A phenylalanine in a loop is the landmark of this site, which also takes in helices rich in small, nonpolar side chains, a proline-bearing loop and a short stretch of strand. The target is a DUF5808 domain-containing protein from the Terrabacteria group, possibly just one domain of it. All structures and binding effects here come from computation, and none has been measured.

The target sequence: MKKSSTIIGLGAVAAVGAAVASELRKPAEERTWQGKLGGVVPYDFRPPTTDRLRERMWAPDDDAIVKPHVFGVGWTVNVGRLARKAGVA

The starting design, a 70-residue minibinder: PKKLLLKIYRREQEAEVDAHIKGVEKMLEELKKEPDSEKTKEMIDALKMVLRNFKQTRKLMDKEFDELLN

Structure prediction before any mutation:
């Protein structure tokens, strides 16, 4: 269990480093601190907000189950949509 | 039920964020051992910002999950 969490964390943390490096390669005035690694993997390093957290993790009215992370690199599950689906079924 | 799903989800999300905090702290420790350079300084400063915002994300998650589960 701890080994699995450590391995997953190392991969995700490496992705964080890569995304930060990607932003730093840009001139400072062009750094938005959010975007996509390789045009595919989303990242967002802007300060987290309650609204963004709810939009990504708890949006029962949004049909999308898979959403970009509130903060960091990659995707997360919109648990609000899953909870609404479970209640409907 | 929905509360069980939320409790499982909360536990996994908190573990993931905590792992990122530890990983970024480790990256910062390793970068501080590198020779000083402008690029290394920029990376350290950016990772400090990222670390701070991971901790803020953890705080916001705790607040929101407390509201949802209570």
């Amino acid at each position: 269990m701890k080994k699995s969490s450590t391995i997953i964390g190392l991969g995700a943390v490496a992705a964080v480093g890569a995304a930060v490096a990607s932003e730093l390669r840009k001139p400072a005035e062009e750094r938005t601190w959010q975007g996509k690694l390789g045009g595919v993997v989303p990242y967002d390093f802007r300060p987290p907000t309650t609204d963004r957290l709810r939009e990504r993790m708890w949006a029962p009215d949004d049909d999308a189950i898979v959403k970009p992370h509130v903060f960091g690199v990659g995707w997360t599950v919109n648990v609000g949509r899953l909870a609404r689906k479970a209640g409907v079924a | 039920p929905k509360k069980l799903l939320l409790k499982i989800y909360r536990r996994e999300q908190e573990a993931e964020v905590d792992a990122h905090i530890k990983g970024v702290e480790k990256m910062l420790e390793e970068l501080k051992k590198e020779p000083d350079s402008e690029k290394t300084k920029e990376m350290i400063d950016a990772l400090k910002m990222v670390l701070r915002n991971f901790k803020q994300t953890r705080k916001l998650m705790d607040k929101e999950f407390d509201e949802l589960l209570n």

That landmark is target F71, and the binder's second helix meets it with V50, N53, F54 and T57. On the first helix, binder Y9 lies against target M57, V77 and V79. Each trial mutates the best binder so far, the incumbent, and is judged against it.

Q: What do M27Q, E42Q and N53M do in trial 1?

A: The combination is predicted to be neutral. On the first helix, Q27 stays against target V13 and adds a hydrogen bond to its backbone. On the second, Q42 gives up the salt bridge to target R31, while M53 reaches target P47 as well as P48 and F71. These changes may offset each other, or each may matter little. The starting design remains the incumbent.

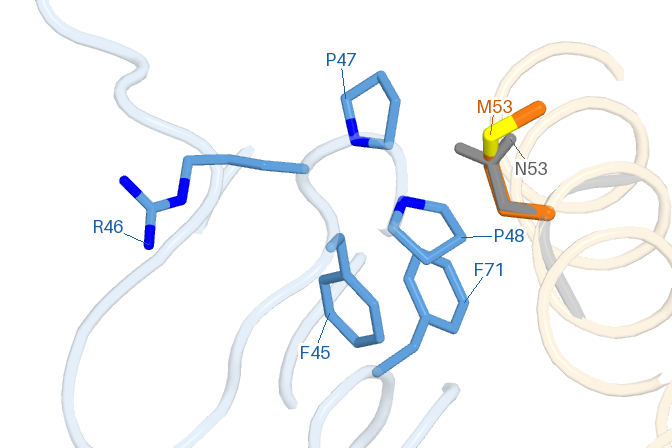
N53M near target P47, P48 and F71, with the old side chain in gray, the new one in orange and target residues in blue. Here and below, any dashes link polar atoms that lie close in one sampled model; the description keeps to bonds found in a majority of the models.

Q: How do Q13V, A46Y and L68M fare in trial 2?

A: The modelled interface deteriorates. Binder V13 still touches target M57, but valine cannot make glutamine's hydrogen bond to T76. At the end of the second helix, M68 loses leucine's hold on target W58. The much larger Y46 finds only the partners alanine had, target L24 and W33. Either lost contact could contribute, and the mutations are dropped.

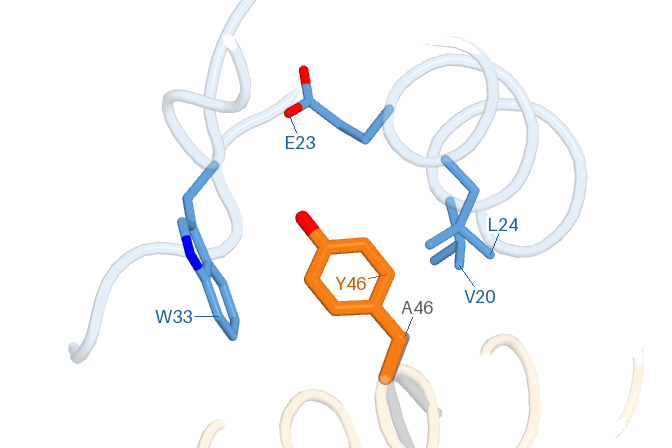
A46Y beside target L24 and W33.

Q: Trial 3 pairs E16Q with G23V in the first helix. What happens?

A: No real change is predicted. Binder Q16 keeps the hydrogen bond to target H69, so that contact apparently needs no charge, and it also touches F71. Binder V23 rests on target A12 and V13, where glycine only grazed V13. Meanwhile, binder V50 slips off target F71. The new packing brings no net benefit, and the incumbent stays.

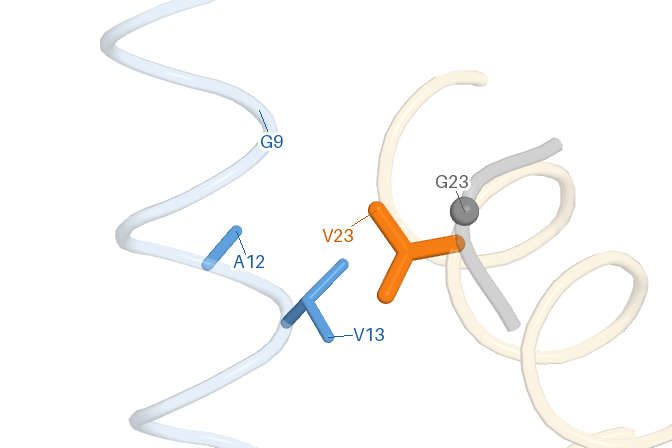
G23V next to target G9, A12 and V13.

Q: What about N53D and E64M in trial 4?

A: This is a predicted gain, and both mutations are carried forward. Binder D53 touches target P48 and F71, just as asparagine did. Binder M64 trades glutamate's salt bridge with target R54 for packing across L53, R54 and M57. A flexible, nonpolar side chain plausibly suits that greasy patch, though the trial cannot separate the two mutations.

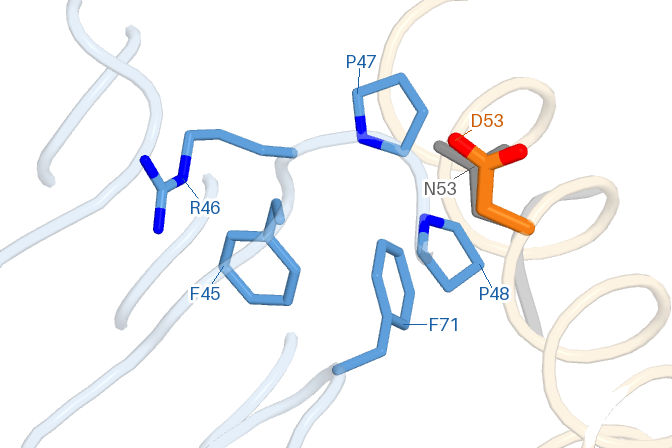
N53D beside target P47, P48 and F71.

Q: Where do H20R and M49E take the design in trial 5?

A: The modelled interface is about as good as before, so neither is kept. Binder R20 lies on target A12, as histidine did. Binder E49 lets go of target W33, suggesting that methionine's contact with this ring contributes little.

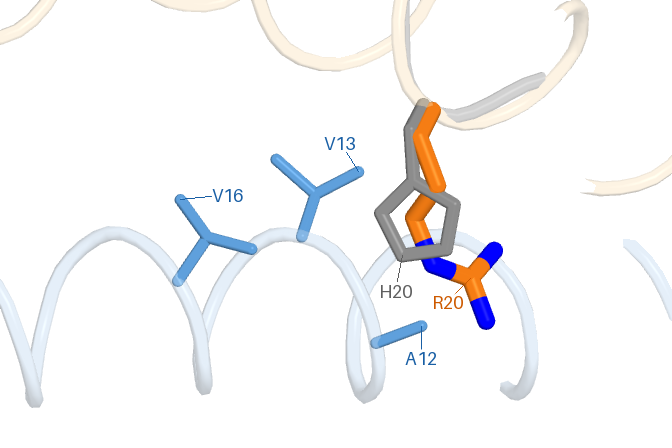
H20R near target A12, V13 and V16.

Q: Trial 6 makes a single mutation, P1S. What is its effect?

A: The modelled interface improves, and S1 joins the incumbent. Neither proline nor serine makes steady contact with the target from this position at the binder's tip. Elsewhere, binder Y9 regains packing on target V77, while binder H20 and M49 lose theirs on target A12 and W33. The contacts offer no clear explanation.

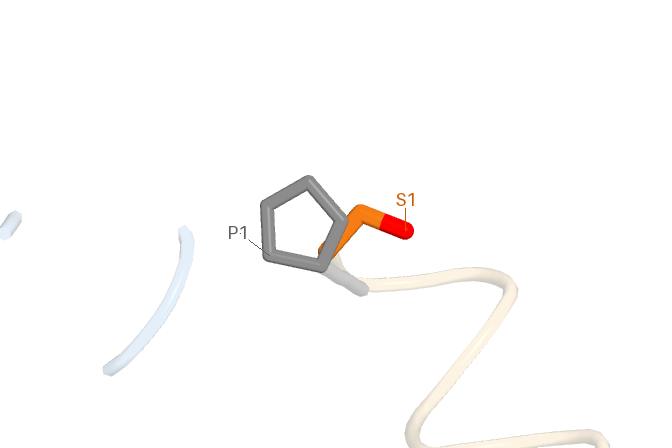
P1S, with no target residue close enough to be drawn.

Q: What comes of Y9I and D53V in trial 7?

A: The pair is predicted to be deleterious and is discarded. In the incumbent, binder Y9 spans target M57, V77 and V79 and hydrogen-bonds to T76 and the V77 backbone. Isoleucine, shorter and without a hydroxyl, keeps only V79. Binder V53 also shifts from target P48 and F71 to F45, R46 and P47. Losing tyrosine's network is a likely cost, but both mutations may contribute.

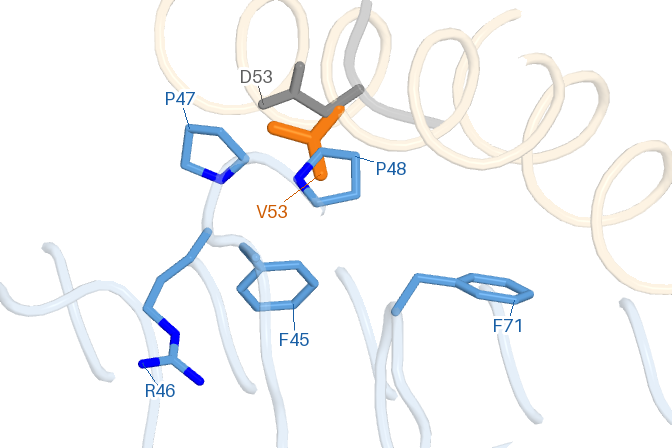
D53V among target F45, R46, P47, P48 and F71.

Q: How does trial 8 go, with K2G, F54M and L60R?

A: It brings a large predicted loss, and the incumbent stands. Binder F54 fits against target V16, F71 and G72, whereas methionine touches only F71, perhaps for want of a broad, flat ring. Binder G2 loses lysine's contact with target W58. Binder R60 gains a hydrogen bond to the backbone of target P48 but gives up leucine's packing on T49.

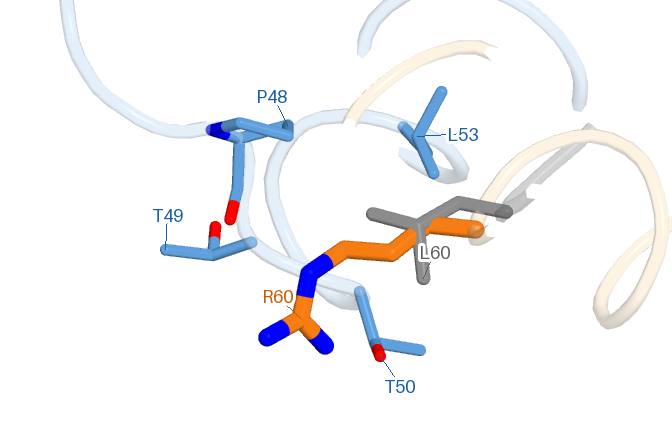
L60R near target P48, T49, T50 and L53.

Q: What does K32E do in trial 9?

A: The mutation is predicted to be neutral and is not kept. It reverses a charge on the binder's first helix, but neither side chain steadily touches the target, which probably explains the indifference.

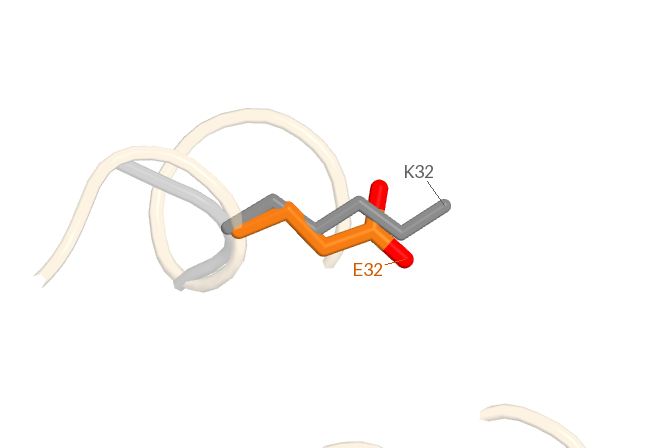
K32E, with no target residue near enough to show.

Q: And Y9D with Q13L in trial 10?

A: The modelled interface deteriorates sharply, and the pair is rejected. No reliable binding pose emerges, so the new contacts cannot be read. Previously, binder Y9 and Q13 both leaned on target M57. Aspartate would put a short, charged side chain where a ring covered nonpolar surface, a plausible cause, although Q13L cannot be cleared.

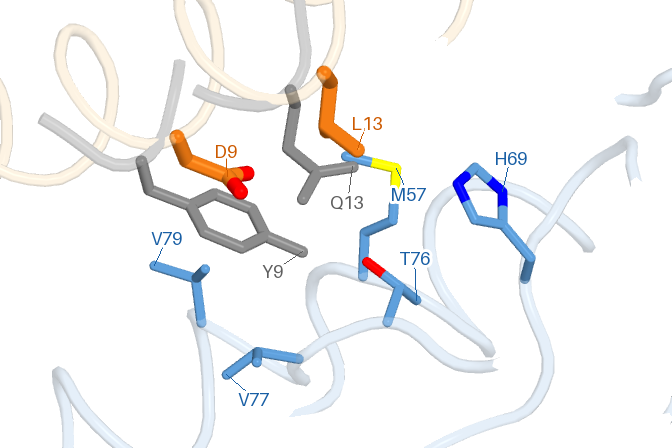
Y9D and Q13L, shown with target M57, H69, T76, V77 and V79.

Q: What follows from K7L in trial 11?

A: The predicted binding is essentially unchanged, as is the incumbent. This first-helix position makes no steady target contact as lysine or leucine, so the added hydrophobicity seems to have nothing to work on.

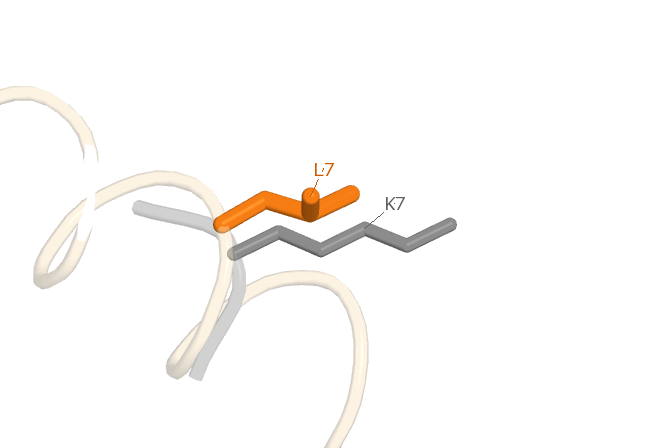
K7L, with no target residue within drawing range.

Q: Trial 12 introduces L60Y and L68Y. How do they fare?

A: The result is a predicted loss, and both leucines stay. Binder Y60 keeps target P48 and T49 and adds T50, while Y68 still meets target W58. On the other helix, however, binder L5 loses target V79 and A83, and Y9 loses V77. The bulkier rings may shift how the whole binder sits.

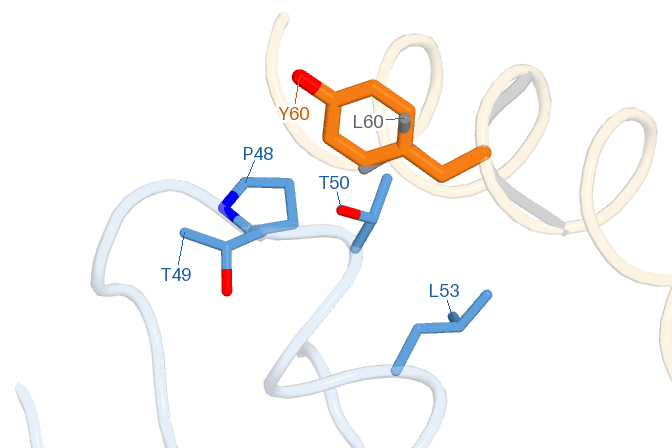
L60Y alongside target P48, T49, T50 and L53.

Q: What happens with F54I, L60Q and E67M in trial 13?

A: Together they are predicted to be strongly deleterious, and none is kept. Like methionine before it, binder I54 retains target F71 but loses V16 and G72. Binder Q60 hydrogen-bonds to the backbone of target P48 and touches L53, but leaves T49. Binder M67 forfeits the salt bridge to target R54. The echo of trial 8 points to positions 54 and 60 without telling them apart.

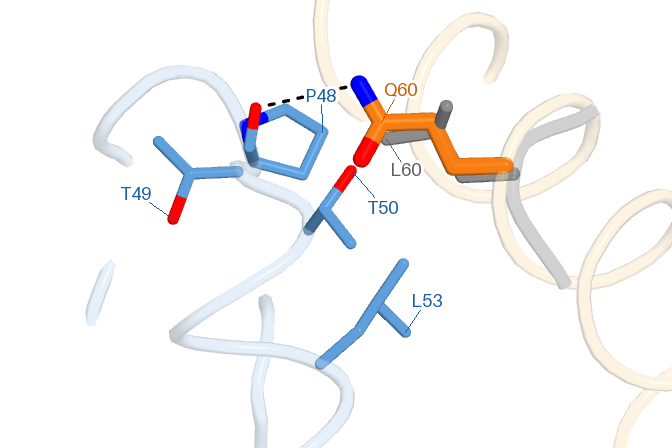
L60Q with target P48, T49, T50 and L53.

Q: What does E42L do on its own in trial 14?

A: The modelled interface holds level, so the incumbent keeps E42. Leucine cannot form the salt bridge with target R31 and only brushes L24. Together with E42Q in trial 1, this suggests that the bridge is dispensable.

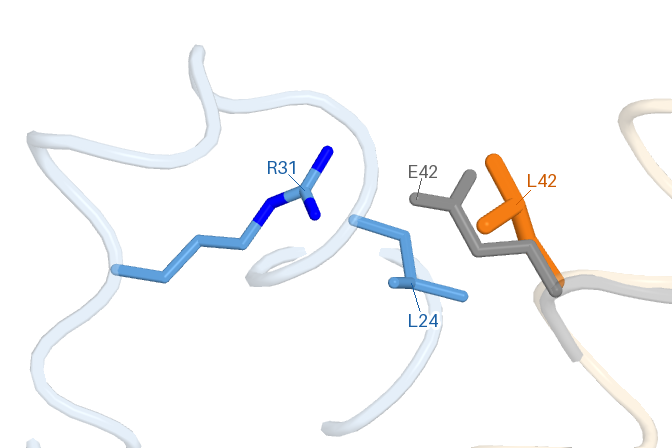
E42L near target L24 and R31.

Q: How do Y9F, H20K and F65H play out in trial 15?

A: The predicted loss is large, and all are set aside. Lacking the hydroxyl, binder F9 loses the hydrogen bonds to target T76 and V77 and packs on V79, L82 and A83. Binder H65 loses phenylalanine's contact with target M57. Binder K20 adds hydrogen bonds to target H69 and the F71 backbone, which do not rescue the design. The hydroxyl may hold tyrosine's ring in place, though this trial does not isolate it.

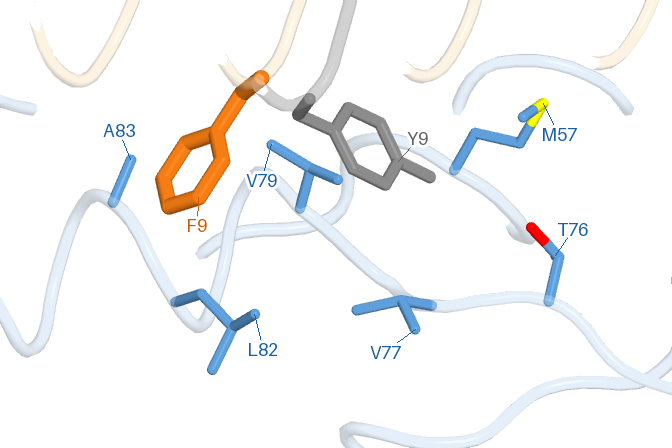
Y9F with target M57, T76, V77, V79, L82 and A83.

Q: What is the effect of H20N, S37G and Q56Y in trial 16?

A: The set is predicted to be beneficial and is carried forward. Binder N20 only skims target A12, V13 and V16, as histidine did, and G37 sits in the binder's loop without steady target contact. Binder Y56 replaces glutamine against target P48, and aromatic rings often pack well on proline. Elsewhere, binder Q13 recovers its hydrogen bond to target T76, M27 reaches target G17, and T57 leaves target P48. No single mutation can be credited.

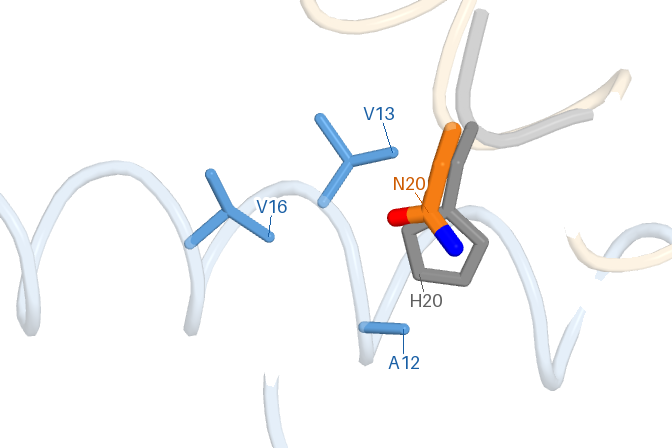
H20N near target A12, V13 and V16.

That design is the overall best. It carries P1S, H20N, S37G, N53D, Q56Y and E64M, and its confidently modelled interface is a large predicted gain over the start.

The final sequence: SKKLLLKIYRREQEAEVDANIKGVEKMLEELKKEPDGEKTKEMIDALKMVLRDFKYTRKLMDKMFDELLN

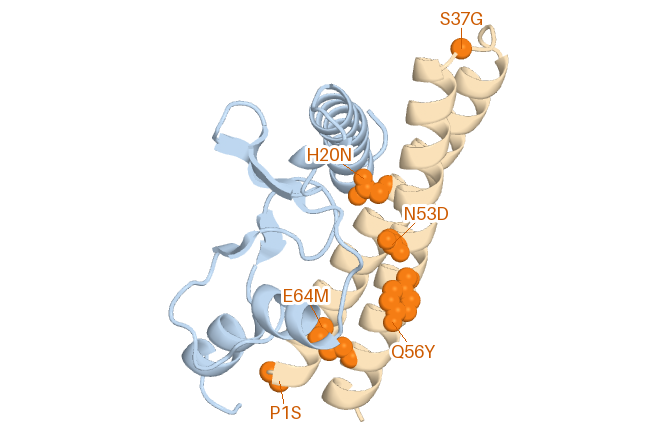
The whole final complex, with the target in pale blue, the binder in pale orange and side chains that differ from the start as orange spheres.

For this target, the predictions favor tyrosine at binder position 9, covering target M57, V77 and V79 while hydrogen-bonding along the strand, with glutamine nearby at 13. They favor phenylalanine at 54 against target V16, F71 and G72, and leucine at 60 and 68 against target P48 and W58. Every replacement of these residues comes with a predicted loss, though always alongside other mutations.

The preferred design also has nonpolar M64 and F65 on the patch around target M57, and D53 and Y56 flanking target P48. Binder positions 7, 32 and 42 look tolerant. The predictions argue against shrinking the rings at 9 and 54, stripping the hydroxyl from Y9, enlarging both leucines, or trading nonpolar packing for an extra hydrogen bond.